User: The target is the coenzyme Q-binding protein COQ10 START domain-containing protein from an unclassified Peniophora.

Target sequence: MSEQNQGVFSVSSSIVIDAPPSVVWKVILDFPAYKEWNSFVRVQTKLDKSKKPFADQTTPIELGTFLRLGSHIPPTMDESISLTRSDEVITELDPTNFRVAWKFLPPVPGILNAERWQQLEETEDGKTKFETKETFYGPVAYVVRWMLRDKLQNAFEVYADDLKKRSESLA

Starting minibinder: MSKKKKEEKFEEAKEEYEAAKRILEDLIEKVEKAIEKIDDDDDREMLLDLKELLKRAQREMEKAMERLEKAIEEE

Here is the predicted structure of the unmutated complex.
Amino acid sequence: MSEQNQGVFSVSSSIVIDAPPSVVWKVILDFPAYKEWNSFVRVQTKLDKSKKPFADQTTPIELGTFLRLGSHIPPTMDESISLTRSDEVITELDPTNFRVAWKFLPPVPGILNAERWQQLEETEDGKTKFETKETFYGPVAYVVRWMLRDKLQNAFEVYADDLKKRSESLA
Amino acid sequence: MSKKKKEEKFEEAKEEYEAAKRILEDLIEKVEKAIEKIDDDDDREMLLDLKELLKRAQREMEKAMERLEKAIEEE
């Protein structure tokens, strides 16, 4: 499983968060609270296999859970701005090593795909190193790179800052 | 930096632009055909968003080429 397909491009961010990884992990997985702090991903909803939202959004996720994200690019808390939607599926979930990943579910195969992971590591002084990366594939990814790469990179950096602020307020 | 050398570089850029434009038109057509076939409202809305991104890219490419043409003429 060491072989990886090369993507067209990636965006990534990292930051040191002055909170234990267990605190940061809970913030990342507390999707119902995203509207309170997350200016990039405003809404993140668990879906069943028929792509309908579960009535209880507080239940734990598992491998293969479908997600519907609503995002602002550029990031903003302004609720009058329309959401950009994407459907995803959880492909990695490792609470022991603090890693979660999901993959875009394209409505049409073969023209655009993307995979994002988030990873936490405990630092020697008990803080958290947060890292995230999204890689884009397919012919449409070249258009996304040209039109949106800088905006997406900024959104990932703002997301990392928002996560830091939220996590530290709870530590 | 002769005028002829600048014109040759501009023609090369124009050829690259026309090739990229054709590829973008093909992608837009593929997305439009998928929109016609898709039954799910949420999938269709995501495809509509993608179509709008591709059309904005088209307009930005046209503007970029126009600015290059003007810059060459002003030199």

Every structure and effect on binding discussed here is computed, not measured. What does Val31Ile/Asp42Glu/Leu53Val do to the binder?

Expert: It is predicted to weaken binding greatly, so the starting design remains the reference. There, binder Val31 grazes target Ile111, Asp42 forms salt bridges with target Arg68 and Arg85, and Leu53 rests against target Met147 and Leu148. The candidate cannot be placed reliably, and no single change can be blamed.

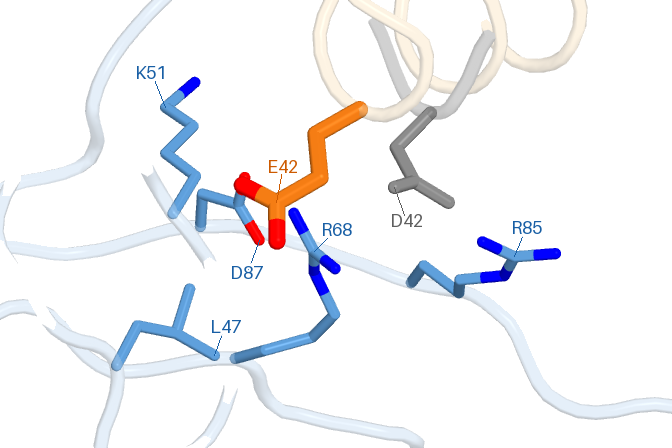
Asp42Glu overlaid on the reference pose, with the old side chain gray, the new one orange, and target Leu47, Lys51, Arg68, Arg85 and Asp87 blue. Dashes in these pictures mark polar contacts in a single prediction; the description keeps to bonds found in a majority of the models.

User: What about Leu47Phe, in the binder's second helix?

Expert: This candidate is far less likely to bind, by the model, and is dropped. Binder Leu47 lies against target Pro107 and Val108, whereas phenylalanine yields no dependable arrangement. The ring may be too bulky beside that target loop.

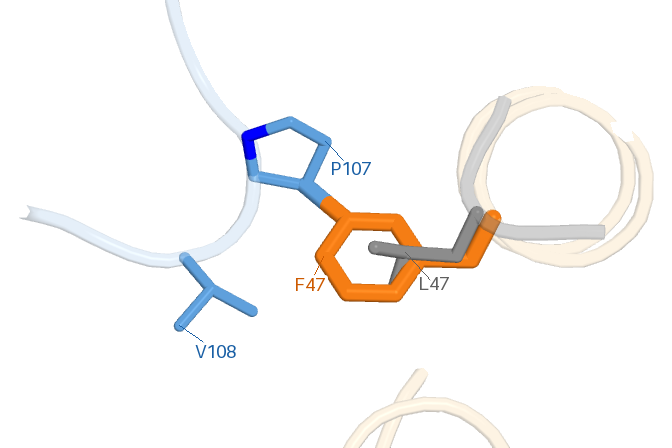
Leu47Phe beside target Pro107 and Val108.

User: And Arg56Phe, further along that helix?

Expert: It is predicted to destabilize the complex severely and is discarded. Binder Arg56 only brushes target Met147, and the candidate's placement is uncertain, so the contacts don't explain the loss.

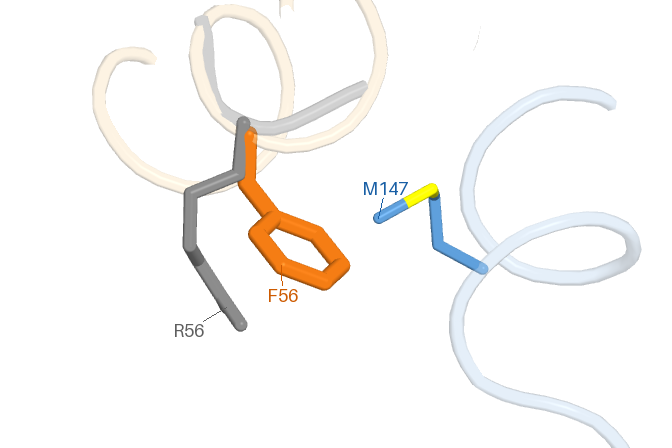
Arg56Phe overlaid on the reference pose, near target Met147.

User: How does Lys30Ile, in the first helix, fare?

Expert: It is predicted to strengthen binding and becomes the reference. Lysine scarcely reaches target Ile111, while isoleucine settles against it. A nonpolar side chain probably suits this hydrophobic loop residue better than a charged one.

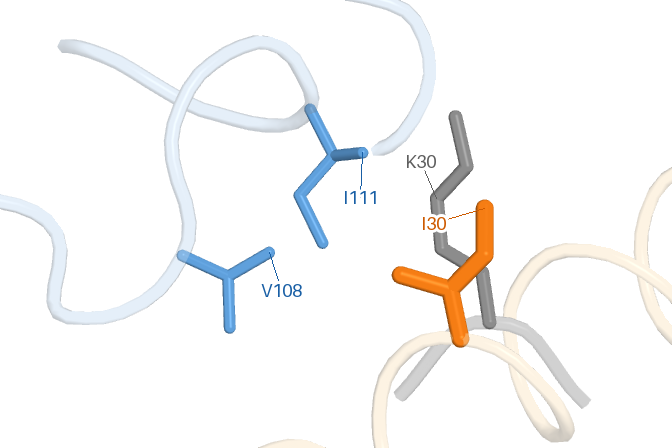
Lys30Ile with target Val108 and Ile111.

User: What does Arg56Phe do on this background?

Expert: Predicted binding is again much weaker, and the reference stands. Here binder Arg56 sits near the similarly charged target Lys151. Phenylalanine removes that charge yet leaves no trustworthy placement, so any relief from repulsion seems outweighed.

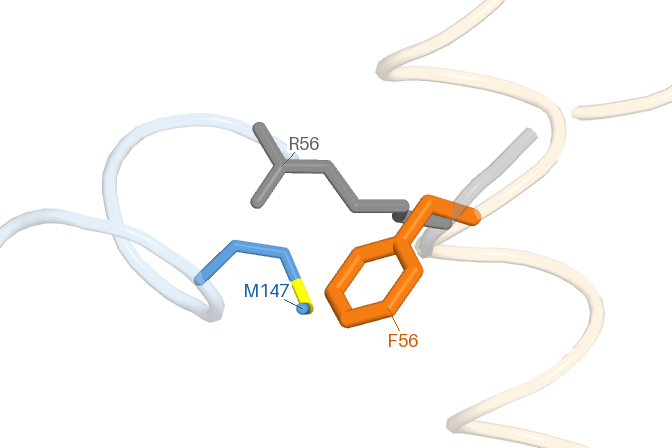
Arg56Phe near target Met147.

User: What about Leu50Val, in the second helix?

Expert: It is predicted to destabilize the complex and is not kept. Leucine lightly touches target Ile111 and Val140, but valine reaches only Val140, and binder Ile30 loses its packing against target Ile111. The shorter side chain may leave this cluster underfilled.

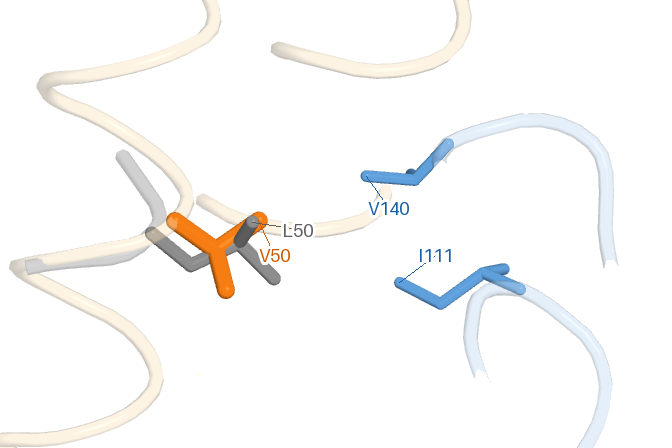
Leu50Val with target Ile111 and Val140.

User: And Arg56Lys?

Expert: Predicted binding is essentially unchanged, so arginine stays. Where arginine lies near target Lys151, lysine keeps the positive charge and leans on target Met147, with no evident benefit.

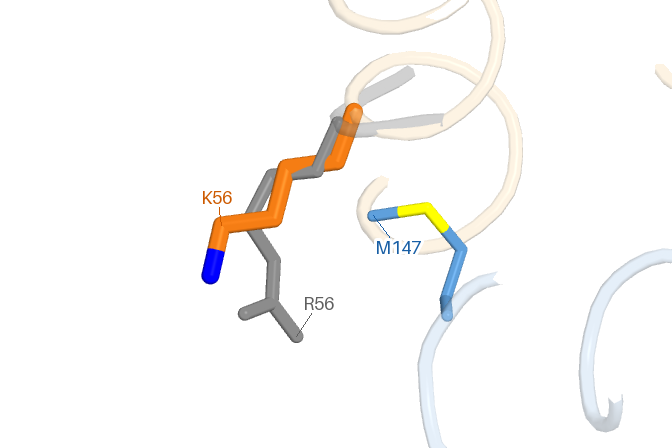
Arg56Lys beside target Met147.

User: What happens with Leu24Phe/Leu53Gly/Arg56His, spanning both helices?

Expert: By the model, this candidate is much less likely to bind, and it is set aside. In the reference, binder Leu24 skims target Val143, Leu53 covers target Met147 and Leu148, and Arg56 neighbors target Lys151. No reliable complex emerges afterward. Glycine removes a hydrophobic side chain and can loosen a helix, but its effect isn't isolated.

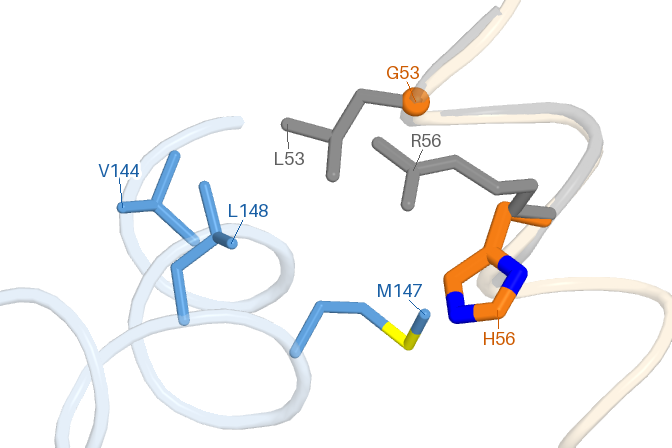
Leu53Gly and Arg56His overlaid on the reference pose, with target Val144, Met147 and Leu148.

User: How about Arg56Leu?

Expert: The complex is predicted to be about as stable, and the reference holds. Leucine removes the charge near target Lys151 and just grazes target Met147. That repulsion apparently matters little, and phenylalanine's penalty may reflect its shape more than the missing charge.

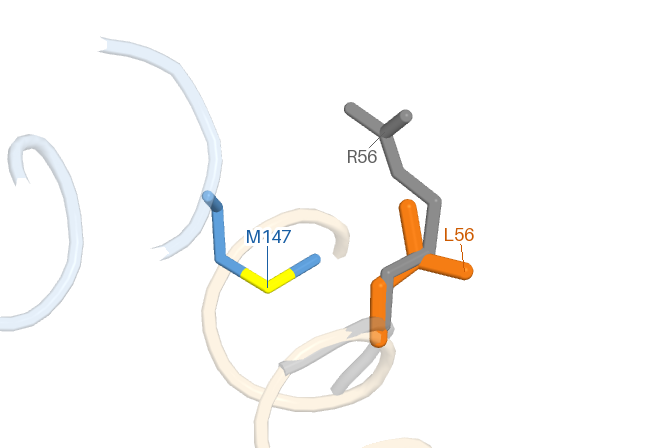
Arg56Leu next to target Met147.

User: What does Leu47Ala do?

Expert: This change is predicted to stabilize the complex and is carried forward. Alanine keeps leucine's contact with target Pro107 but gives up Val108. Meanwhile, binder Leu54 gains target Val140, and binder Asp43 loses target Pro107. A small residue may let the helix settle more favorably, consistent with phenylalanine's poor result here.

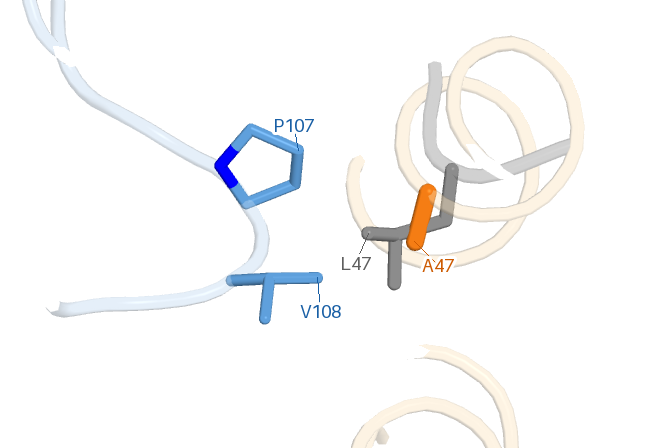
Leu47Ala with target Pro107 and Val108.

User: And Asp26Met/Leu53Phe/Glu60Lys?

Expert: Together they are predicted to strengthen binding, giving a new reference. Binder Phe53 retains target Met147 and Leu148 and adds Val143 and Val144 on the same hydrophobic helical surface. Binder position 26, in the first helix, has no steady contact either way, and position 60 lies against target Trp146 and Met147 before and after. The ring's broader coverage is a plausible cause, but no candidate tests it alone.

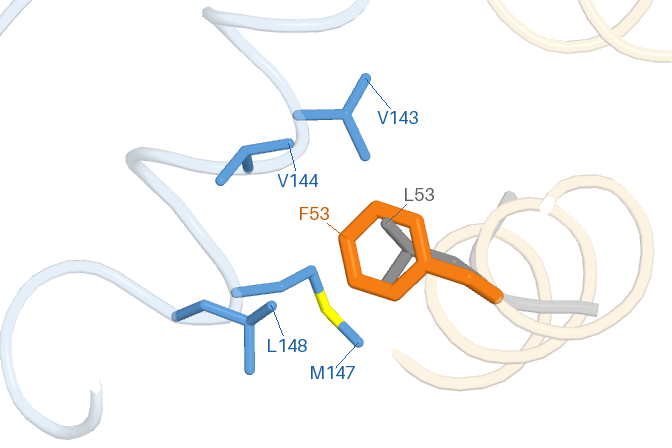
Leu53Phe with target Val143, Val144, Met147 and Leu148.

User: What about Val31Ala, in the first helix?

Expert: It is about as likely to bind, by the model, so valine stays. Binder Val31 now sits against target Val108, which alanine only brushes. That contact seems to contribute little.

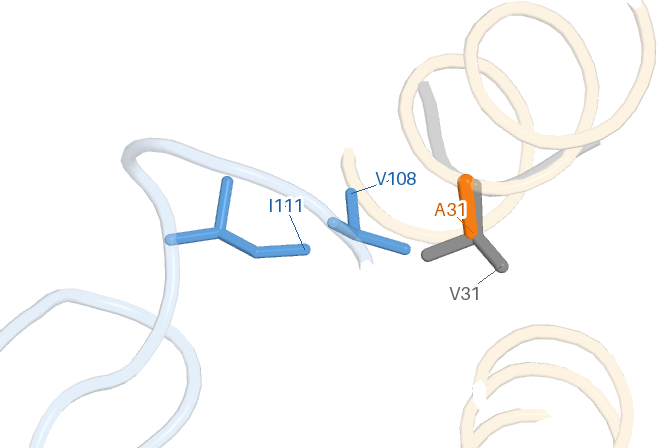
Val31Ala near target Val108 and Ile111.

User: How does Val31Tyr/Asp42Leu/Leu54Tyr fare?

Expert: It is predicted to destabilize the complex greatly and is dropped. In the reference, binder Val31 meets target Val108, Asp42 pairs with target Arg68 and Arg85, and Leu54 rests on target Val140 and Val143. The candidate has no dependable placement. Lost salt bridges or crowding by either tyrosine could be responsible.

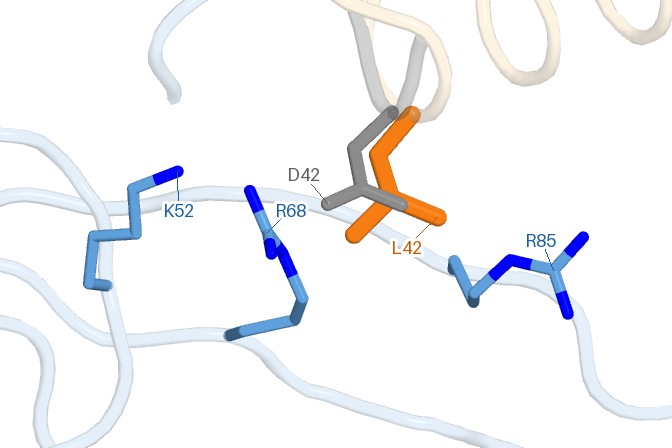
Asp42Leu with target Lys52, Arg68 and Arg85.

User: And Leu50Met?

Expert: Predicted binding stays level, and leucine is retained. Binder Leu50 now contacts target Val108, while the longer, flexible methionine also reaches target Pro107, Ile111 and Leu112. Touching more of the target does not necessarily improve a design.

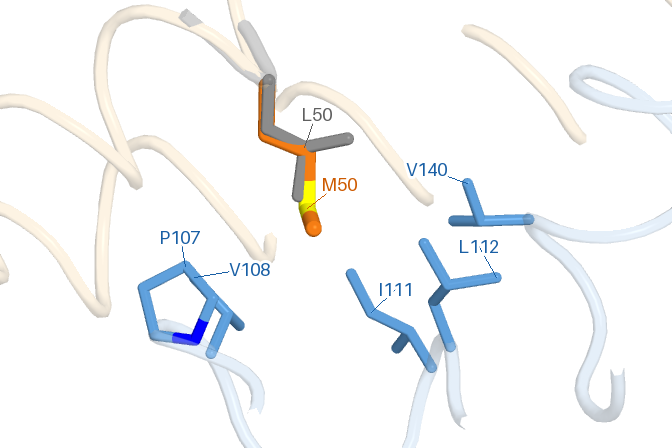
Leu50Met among target Pro107, Val108, Ile111, Leu112 and Val140.

User: What does Leu54Phe, in the second helix, do?

Expert: It is predicted to weaken binding sharply and is rejected. Leucine spans target Val140 and Val143, but phenylalanine keeps only Val140. Binder Leu24 picks up target Val143, while binder Leu27 loses target Pro139. The ring probably disturbs how both binder helices meet the target.

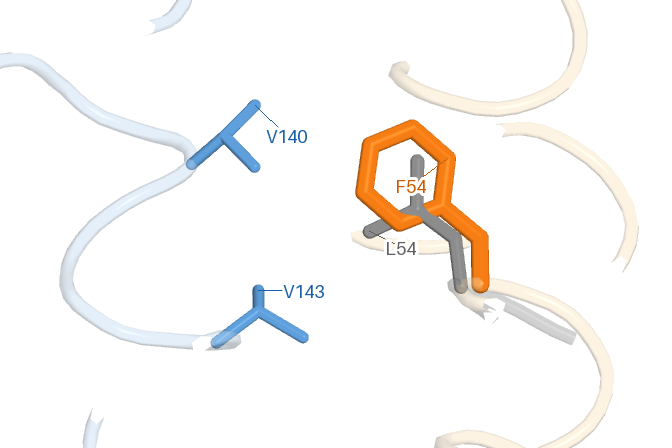
Leu54Phe beside target Val140 and Val143.

User: What about Glu66Ala, later in that helix?

Expert: The predicted stability of the complex is much the same, so the reference stands. Neither side chain makes steady contact with the target, which probably explains the indifference.

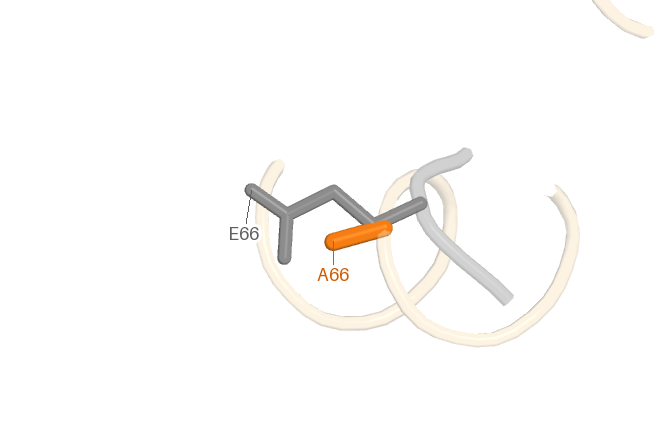
Glu66Ala, with no target residue close enough to draw.

User: And Asp40Arg, in the loop between the binder's helices?

Expert: The model finds it about equally likely to bind, and it is not adopted. Aspartate has no lasting target contact, whereas arginine hydrogen-bonds to the backbone of target Ser50 and lies along target Lys51. Bringing positive charge near that lysine might offset the gain.

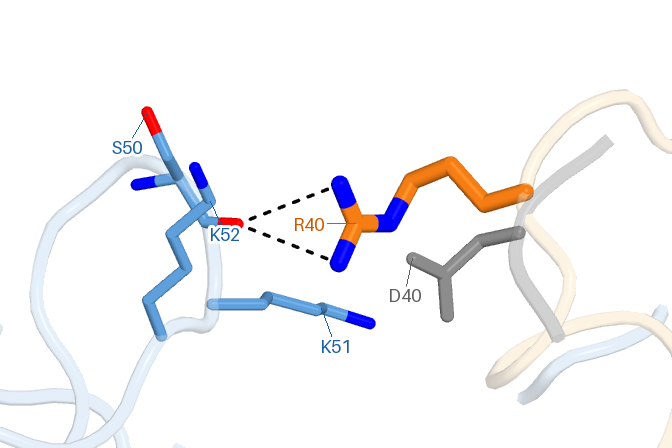
Asp40Arg with target Ser50, Lys51 and Lys52.

User: How about Ala47Ser?

Expert: It makes no appreciable difference to predicted binding, so alanine stays. Alanine rests on target Pro107, while serine lightly touches both Pro107 and Val108. Binder Asp43 regains contact with target Pro107 as binder Met46 loses it. Small size seems more important here than polarity.

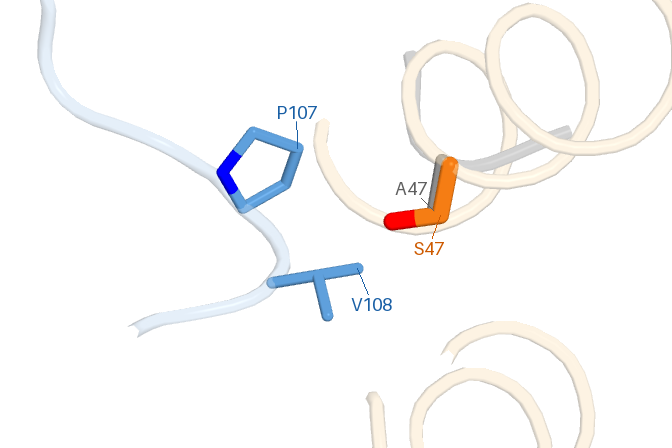
Ala47Ser beside target Pro107 and Val108.

User: Which design is best overall?

Expert: The one carrying Asp26Met/Lys30Ile/Leu47Ala/Leu53Phe/Glu60Lys. By the model, it is far more likely to bind than the start, and its interface is predicted with confidence.

Final sequence: MSKKKKEEKFEEAKEEYEAAKRILEMLIEIVEKAIEKIDDDDDREMALDLKEFLKRAQRKMEKAMERLEKAIEEE

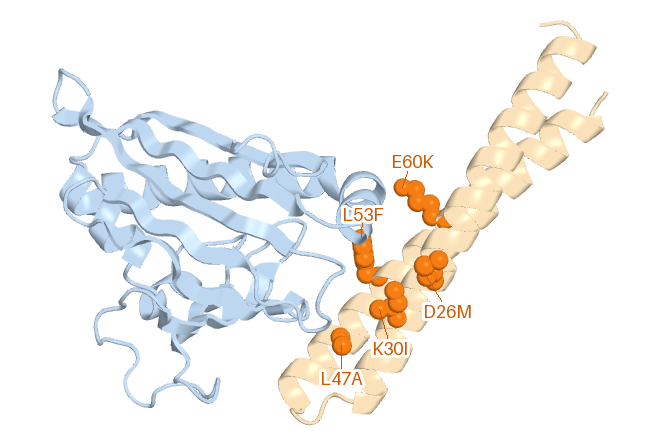
The whole final complex, with the target pale blue, the binder pale orange, and side chains that differ from the start as orange spheres.

User: What does this target want from a binder?

Expert: The predictions favor a hydrophobic face with carefully sized side chains. Against the target loop bearing Pro107, Val108 and Ile111, they favor isoleucine at binder position 30, alanine or serine at 47, and leucine or methionine at 50. Along the target helix from Pro139 to Leu148, binder Leu27, Phe53, Leu54, Ala57, Lys60 and Met61 supply the packing, although Phe53 and Lys60 are supported only as part of a combined change.

Beside that face, binder Met46 lies across the target's strands, Asp42 pairs with target Arg68 and Arg85, and Asp43 pairs with target Lys51. These acidic residues look worth keeping, though neither is tested alone.

The predictions argue against phenylalanine at binder positions 47, 54 and 56, and against valine at 50. Extra contacts from arginine at 40 or methionine at 50 bring no predicted gain, so fit appears to matter more than reach.